Q: A tyrosine in one of the target's loops meets two of the binder's helices at once. What are the two proteins?

A: The target is a bacterial serine aminopeptidase S33 domain-containing protein: MVIREEHCFYPDHVIYSDPSQHGFVKDDFLVQDRLHGWLIQPRGGRKTDATVVHLHGNAENMTSHVSASLFLPELGHRLVTFDYSGYGRSKGEPSLRQIQDDARAVFQHVFAHPELFGEAIFGLGQSMGAYTLARVLPDLPALKGAVLEAGLYSFHALFAQAYPQIRCEIPEEGFSALDTLPLSAVPKLFIHGTADAVVPYSHSVKMHEVAAEPKELVILDGVGHIDALVSRHAREYMLKVHTFIEKNS

The starting design is a 71-residue minibinder: MRRRLTAEERAELIRRARERIMELAEELGLDASTPLRFIHKLRRFVANNGRSSPNTVEEIVEYYRRMLRRR

A model of the two together, with the target as the first chain:
Amino acid sequence: MVIREEHCFYPDHVIYSDPSQHGFVKDDFLVQDRLHGWLIQPRGGRKTDATVVHLHGNAENMTSHVSASLFLPELGHRLVTFDYSGYGRSKGEPSLRQIQDDARAVFQHVFAHPELFGEAIFGLGQSMGAYTLARVLPDLPALKGAVLEAGLYSFHALFAQAYPQIRCEIPEEGFSALDTLPLSAVPKLFIHGTADAVVPYSHSVKMHEVAAEPKELVILDGVGHIDALVSRHAREYMLKVHTFIEKNS
Amino acid sequence: MRRRLTAEERAELIRRARERIMELAEELGLDASTPLRFIHKLRRFVANNGRSSPNTVEEIVEYYRRMLRRR
Repeated sequence: MVIREEHCFYPDHVIYSDPSQHGFVKDDFLVQDRLHGWLIQPRGGRKTDATVVHLHGNAENMTSHVSASLFLPELGHRLVTFDYSGYGRSKGEPSLRQIQDDARAVFQHVFAHPELFGEAIFGLGQSMGAYTLARVLPDLPALKGAVLEAGLYSFHALFAQAYPQIRCEIPEEGFSALDTLPLSAVPKLFIHGTADAVVPYSHSVKMHEVAAEPKELVILDGVGHIDALVSRHAREYMLKVHTFIEKNS
Repeated sequence: MRRRLTAEERAELIRRARERIMELAEELGLDASTPLRFIHKLRRFVANNGRSSPNTVEEIVEYYRRMLRRR
């Protein structure tokens, strides 16, 4: 039995939700005529100057993951989310290299269109999205801040640690966030739950240890994988993210 | 009636179950995509905490064996 790169990705093309049916103003956009994204406007009376780009995890697509980031437009921030190659309506196939190229392309598009996205741009990466954001941070010097939630530093490390007696052929050299986090002065907020059974929180501890300043680590006791909003820590989590955005805007 | 598991208890159940499932799949000579596809959804499966939700490693492994037999 061999674990390979293809085992990192579980995309689909199912439509799980549509925020426009729940009172959000949503616009579709394309990047490079291949990557599908959503721009979601703030809801309520207040609008901040910030736009947060949400990088989702390795399964399903943005239409299921957006429920984990919709608290941001409720707090007055613009929200961008997108599907990597092979997810949802986006063309192509995912790979460890391709998801990074996709993230770079989306951020380049966002930075190129301040009339749509404003100038204070942040990232929120969750799970695979945190890995991806951490990997591309050195290419994003204009980013105001990165929230790295429930992240892994390496897919090879994750699978090899979980299955030490199974041969792992997931690429290792050149695919670790531990190599890129020391190279970026973008402010970084690491958030991880102690009860994460998918990604051990030791991954965020290690990433925080090697990352360049400014950096902050928040460990949420008893929180599972990307479960902060449905935990007793929901208000603490939202406040930490919101305060981080306001501080660095 | 089964008691609800804490988040920590669920996390430990998932860790033990995935180890056992990967061992079983290797013993059966299965391709890695078969057990990993099941394990990928395991958190959702265990999180259901209802009367029908498995809450022991042995119950999860038996569910996986039944899934394999239907193929």

That tyrosine is the target's Tyr163. All structures and effects on binding here are computed, not measured.

Q: The first variant combines Asp31Tyr, Ile39Val and Arg43Asn. The binder's Asp31 and Ile39 graze target His7 and Tyr163, while its Arg43 lies against Val198 and His225, hydrogen-bonds to the His225 backbone and pairs with Asp227. Is this a gain or a loss?

A: A large predicted loss, with no reliable pose. The blame cannot be divided among the mutations, and the start remains the baseline.

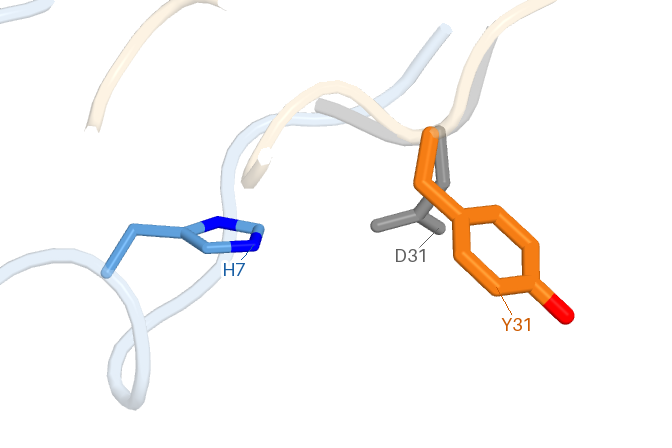
Asp31Tyr overlaid on the baseline pose near His7, with the old side chain gray, the new one orange and target residues blue. Dashes in these pictures mark polar contacts in a single prediction; the text follows the consensus of the predictions, so the two can differ.

Q: Glu26, in binder helix 1, only brushes target Met1, Gln165 and Ile166. Is binding preserved with Glu26Leu?

A: Preserved and improved, by prediction. Leucine packs against Met1 and Ile166, which probably suit a hydrocarbon better than a carboxylate. Binder Met22 also reaches target Met1, and binder Ser33 hydrogen-bonds to target His7, though contacts with Ala197 and Ala59 lapse. This becomes the baseline.

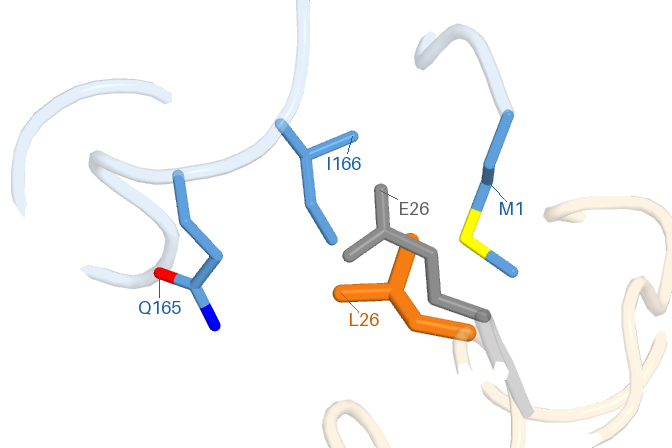
Glu26Leu beside target Met1, Gln165 and Ile166.

Q: In helix 1, Glu8 sits near the like-charged target Asp221, Ala11 touches Ala195, and Arg15 skims Asp196 and Ala197. Tell me whether Glu8Tyr, Ala11Arg and Arg15Leu together gain or lose affinity.

A: They gain predicted affinity and are carried forward. Tyr8 hydrogen-bonds to target Thr194, Asp221 and the Gly222 backbone, and rests on Ala195. Arg11 stretches along Ala195 to Ala197, bonding to the Asp196 backbone, and Leu15 covers Ala197. Less repulsion and better coverage of these target loops may both help.

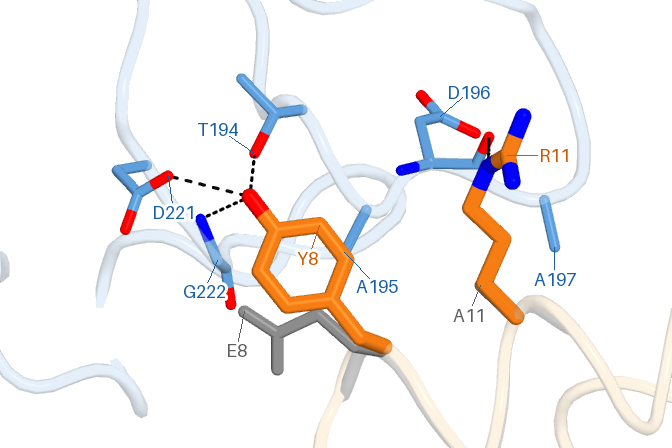
Glu8Tyr and Ala11Arg with target Thr194 to Ala197, Asp221 and Gly222.

Q: Tyr8 and Leu26 hold those new contacts, and Asp31 grazes target Met1 and His7. Do Tyr8Leu, Leu26Gln and Asp31Asn amount to a gain or a loss?

A: Seemingly a large loss, so the baseline stays. The binder adopts another pose, with Asn31 against target Glu74 and no steady contact from Leu8 or Gln26. Weakening both ends of helix 1 at once may be responsible.

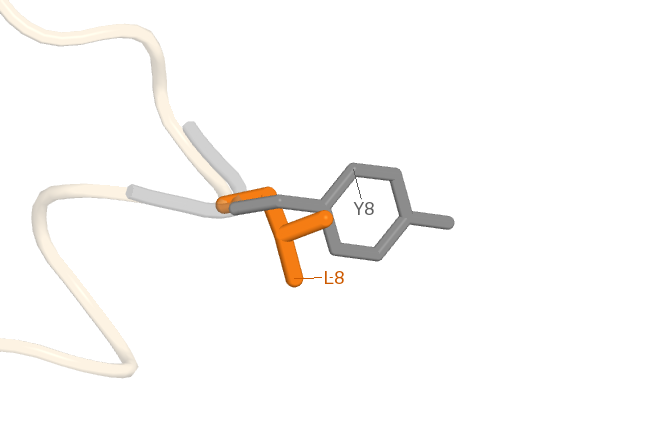
Tyr8Leu, with the baseline binder overlaid on the variant's pose.

Q: Arg43, in helix 2, touches target His225 and forms a salt bridge with Asp227. Is binding preserved with Arg43Thr?

A: Essentially preserved in the prediction, leaving the baseline in place. Threonine merely brushes target Val198, while binder Arg18 picks up a contact with target Tyr163. The salt bridge appears dispensable.

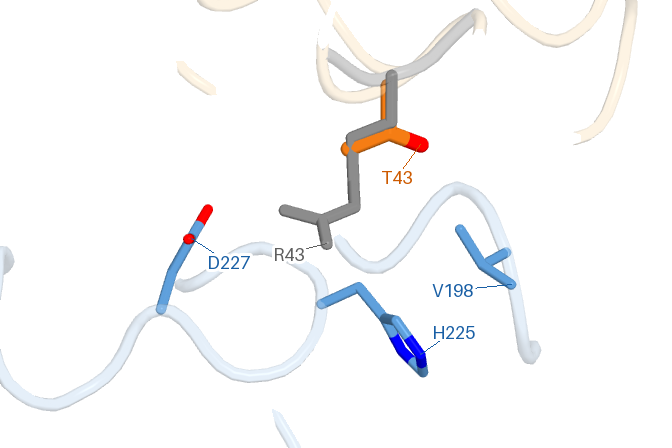
Arg43Thr near target Val198, His225 and Asp227.

Q: Arg37, also in helix 2, hardly reaches target Tyr10. Does Arg37Gly gain or lose affinity?

A: Neither; computed affinity is about unchanged, and the mutation is not kept. Glycine is just as marginal, and the backbone of binder Leu36 adds a hydrogen bond to Tyr10. The arginine probably contributes little.

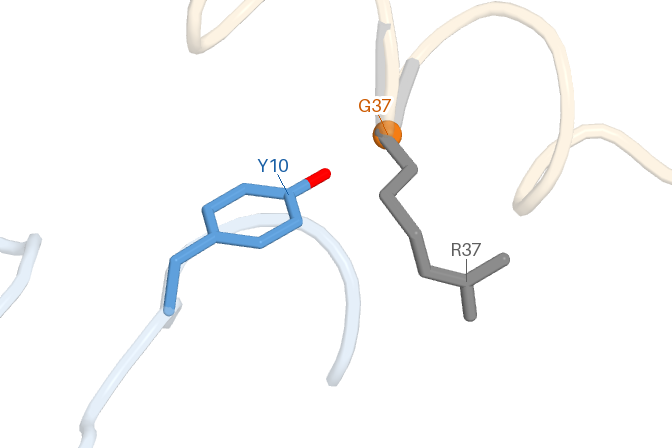
Arg37Gly near target Tyr10.

Q: Binder Arg2, Glu19 and Tyr63 make no steady target contact. Are Arg2Tyr, Glu19Asp and Tyr63Ala a gain or a loss?

A: Seemingly a wash, so the baseline stands. Of the three, only Asp19 even grazes the target, at Ala162, which likely explains the indifference.

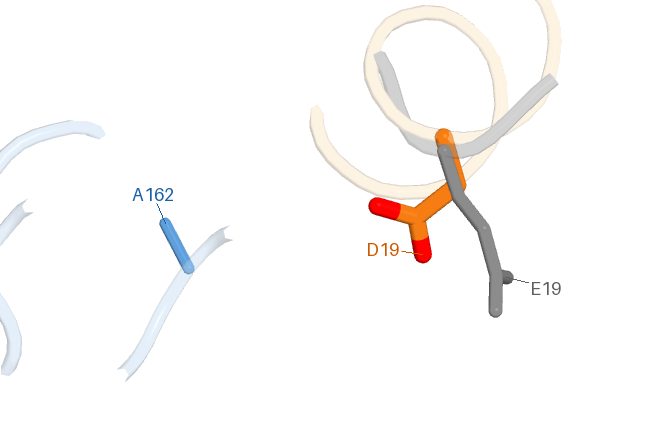
Glu19Asp near target Ala162.

Q: Arg18, in helix 1, lies against target Ala162 and hydrogen-bonds to the Ala197 backbone. Is binding preserved with Arg18Ile?

A: No, predicted binding is sharply reduced, no convincing pose emerges, and the mutation is dropped. Isoleucine is shorter, branched and has no side-chain hydrogen-bond donor, so it presumably cannot bridge those two parts of the target.

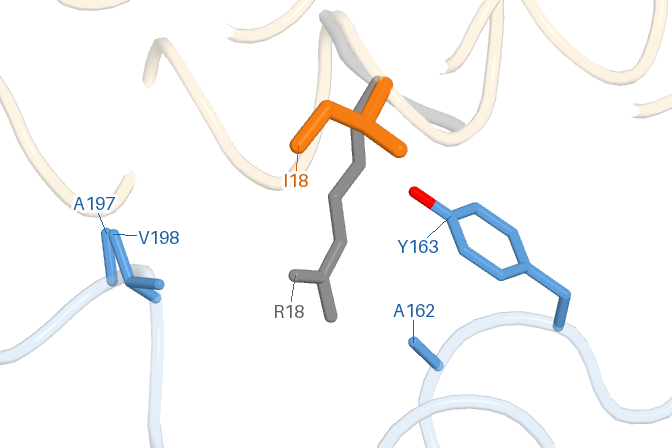
Arg18Ile overlaid on the baseline pose, among target Ala162, Tyr163, Ala197 and Val198.

Q: Tyr64, in helix 3, has no lasting contact with the target. Tell me whether Tyr64Phe gains or loses affinity.

A: Neither, by prediction, and the baseline holds. Phenylalanine also stays off the interface. Binder Arg43 loses its salt bridge to target Asp227, for no evident reason.

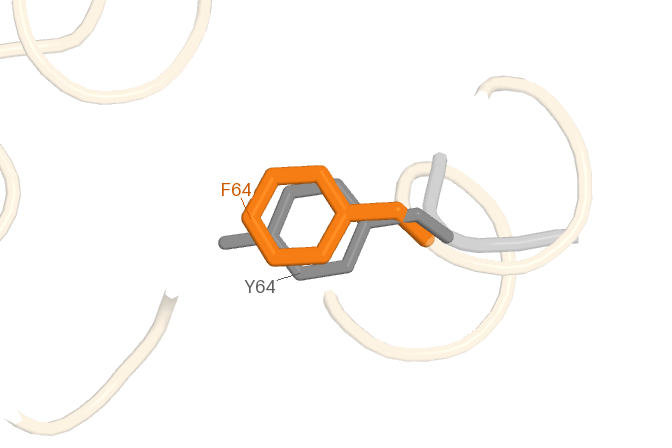
Tyr64Phe, with no target residue close by.

Q: Tyr8 hydrogen-bonds to target Thr194, Asp221 and Gly222 and rests on Ala195. Is Tyr8Met a gain or a loss?

A: Seemingly neither, so tyrosine stays. Methionine keeps only the Ala195 contact, suggesting that those hydrogen bonds are optional. Any benefit from replacing the original glutamate may come from removing its charge.

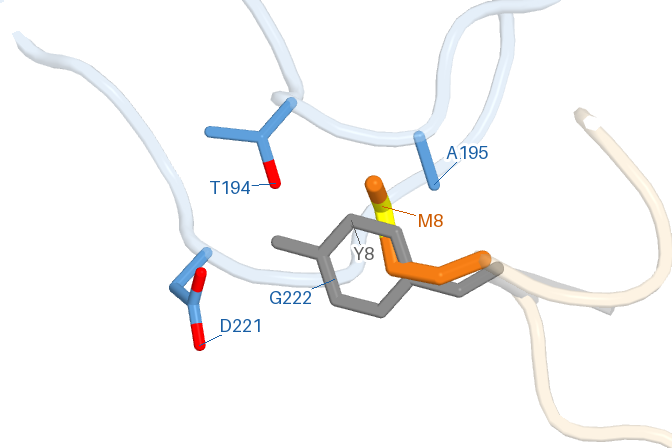
Tyr8Met beside target Thr194, Ala195, Asp221 and Gly222.

Q: Arg37 skims target Tyr10, Arg44 pairs with target Glu60, and the binder's loop residue Asn48 has no steady partner. Is binding preserved with Arg37Gly, Arg44Lys and Asn48Arg?

A: Yes, essentially preserved as modelled, with no change of baseline. Lysine keeps the salt bridge, so either positive side chain seems adequate. Gly37 stays marginal, and Arg48 finds no partner.

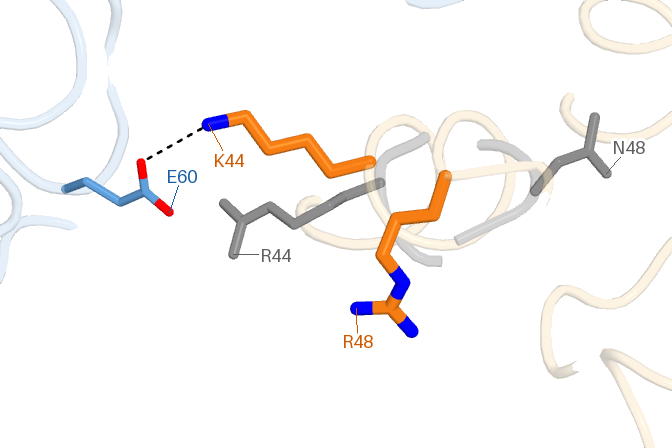
Arg44Lys and Asn48Arg, with target Glu60.

Q: Leu36, in helix 2, nestles among target Ile3, His7, Phe159 and Tyr163. Does Leu36Met gain or lose affinity?

A: Neither; expected affinity is about the same, and leucine stays. Methionine touches the same residues, so this largely hydrophobic pocket apparently accepts either similarly sized side chain.

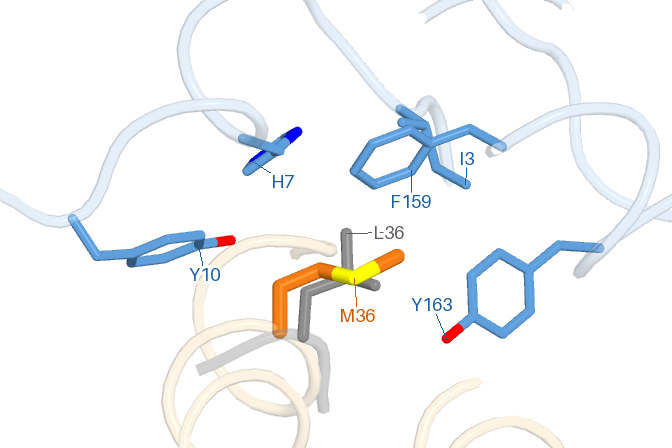
Leu36Met among target Ile3, His7, Tyr10, Phe159 and Tyr163.

Q: Ala7 brushes target Ala195 and Gly222, Arg10 brushes Asp227, and Arg44 pairs with Glu60. Do Ala7Gly, Arg10Lys and Arg44Lys bring a gain or a loss?

A: Seemingly a wash, and none is kept. Gly7 remains peripheral, Lys10 loses touch and Lys44 retains the salt bridge. Binder Arg11 gives up its bond to the target's Asp196 backbone, apparently at little cost.

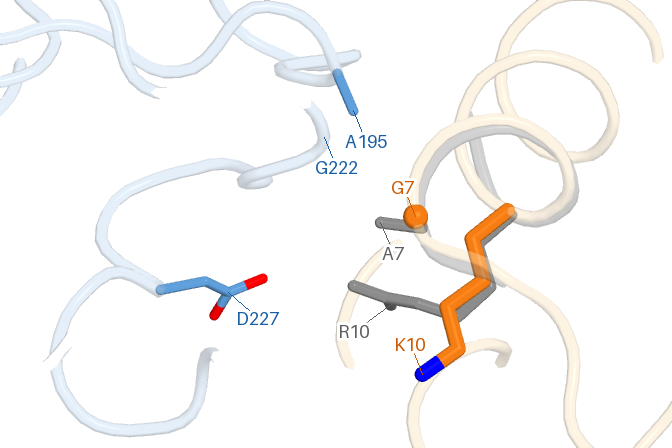
Ala7Gly and Arg10Lys near target Ala195, Gly222 and Asp227.

Q: Tyr8 bonds to the target loops around Thr194 and Asp221, Met22 packs against Met1, Tyr163 and Ile166, and Ala25 grazes Met1. Is binding preserved with Tyr8Phe, Met22Val and Ala25Tyr?

A: No, it is predicted to fall steeply, without a dependable pose, so the baseline stays. Since position 8 tolerates methionine, the missing hydroxyl is an unlikely sole cause. Valine may underfill the hydrophobic patch, or Tyr25 may crowd it, but neither is tested alone.

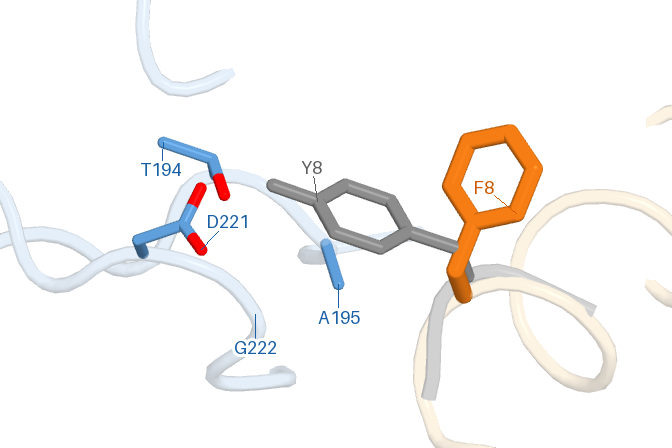
Tyr8Phe overlaid on the baseline pose, near target Thr194, Ala195, Asp221 and Gly222.

Q: Arg10 skims target Asp227, Arg43 engages His225 and Asp227, and Arg44 pairs with Glu60. Tell me whether Arg10Leu, Arg43Lys and Arg44Lys gain or lose affinity.

A: Neither, as computed, and the baseline is unchanged. Both lysines keep the arginines' contacts, probably because the charge is conserved, while Leu10 has no steady partner.

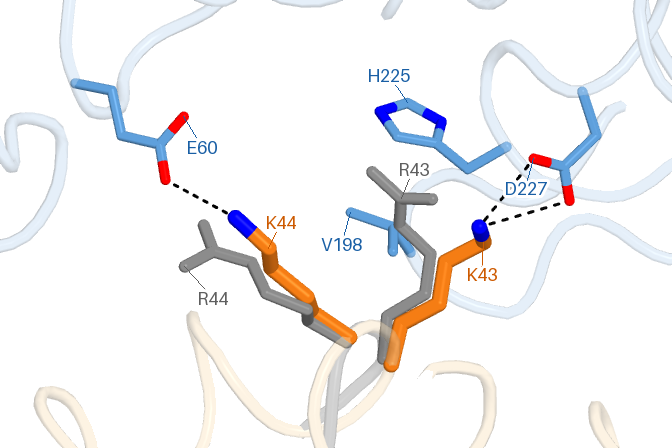
Arg43Lys and Arg44Lys with target Glu60, Val198, His225 and Asp227.

Q: Tyr8 bonds to target Thr194, Asp221 and Gly222, Ile39 grazes Tyr163, and Arg44 pairs with Glu60. Are Tyr8Asn, Ile39Tyr and Arg44His a gain or a loss?

A: A large predicted loss. Tyr39 hydrogen-bonds to the target's Ala197 backbone, but Asn8 and His44 scarcely reach Ala195 and Glu60. Binder Arg11, Ser33 and Arg43 also lose polar contacts. The bulkier Tyr39 and the largely neutral His44 may each contribute, though no variant separates them.

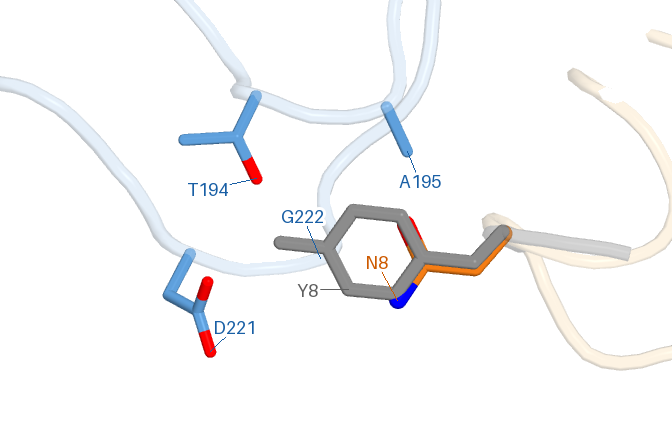
Tyr8Asn near target Thr194, Ala195, Asp221 and Gly222.

Q: Which design is best overall?

A: The one carrying Glu8Tyr, Ala11Arg, Arg15Leu and Glu26Leu. It is predicted to bind far better than the start, with a confidently modelled interface.

Its sequence is: MRRRLTAYERRELILRARERIMELALELGLDASTPLRFIHKLRRFVANNGRSSPNTVEEIVEYYRRMLRRR

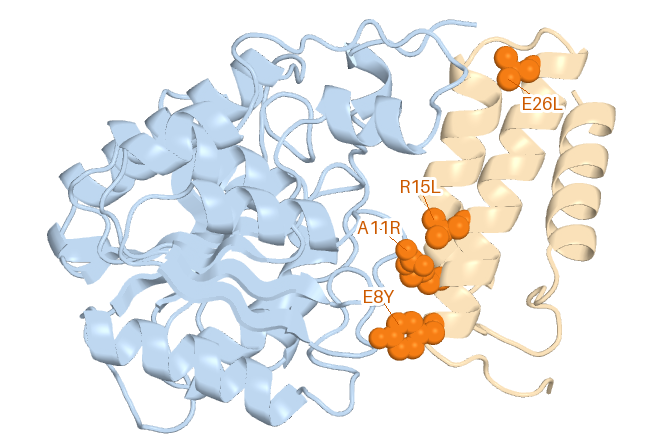
The final complex, with the target pale blue, the binder pale orange and the mutated side chains as orange spheres.

Q: What does this target want from a binder?

A: The predictions favor hydrophobic cover for the target's Met1, Tyr163 and Ile166, supplied by binder Met22 and Leu26, with leucine or methionine at 36 in the neighboring pocket. They favor keeping Arg18, which reaches the target's Ala197 backbone, with Arg11, Ile14 and Leu15 along that same loop. Tyrosine or methionine serves at position 8, and arginine or lysine at 44 opposite target Glu60, while 43 accepts arginine, lysine or threonine.

They disfavor isoleucine at 18, glutamate at 26 and, less certainly, an acid facing target Asp221. Shrinking Met22, enlarging Ala25 or changing Ile39 deserves caution, although each appears only in combinations with large predicted losses.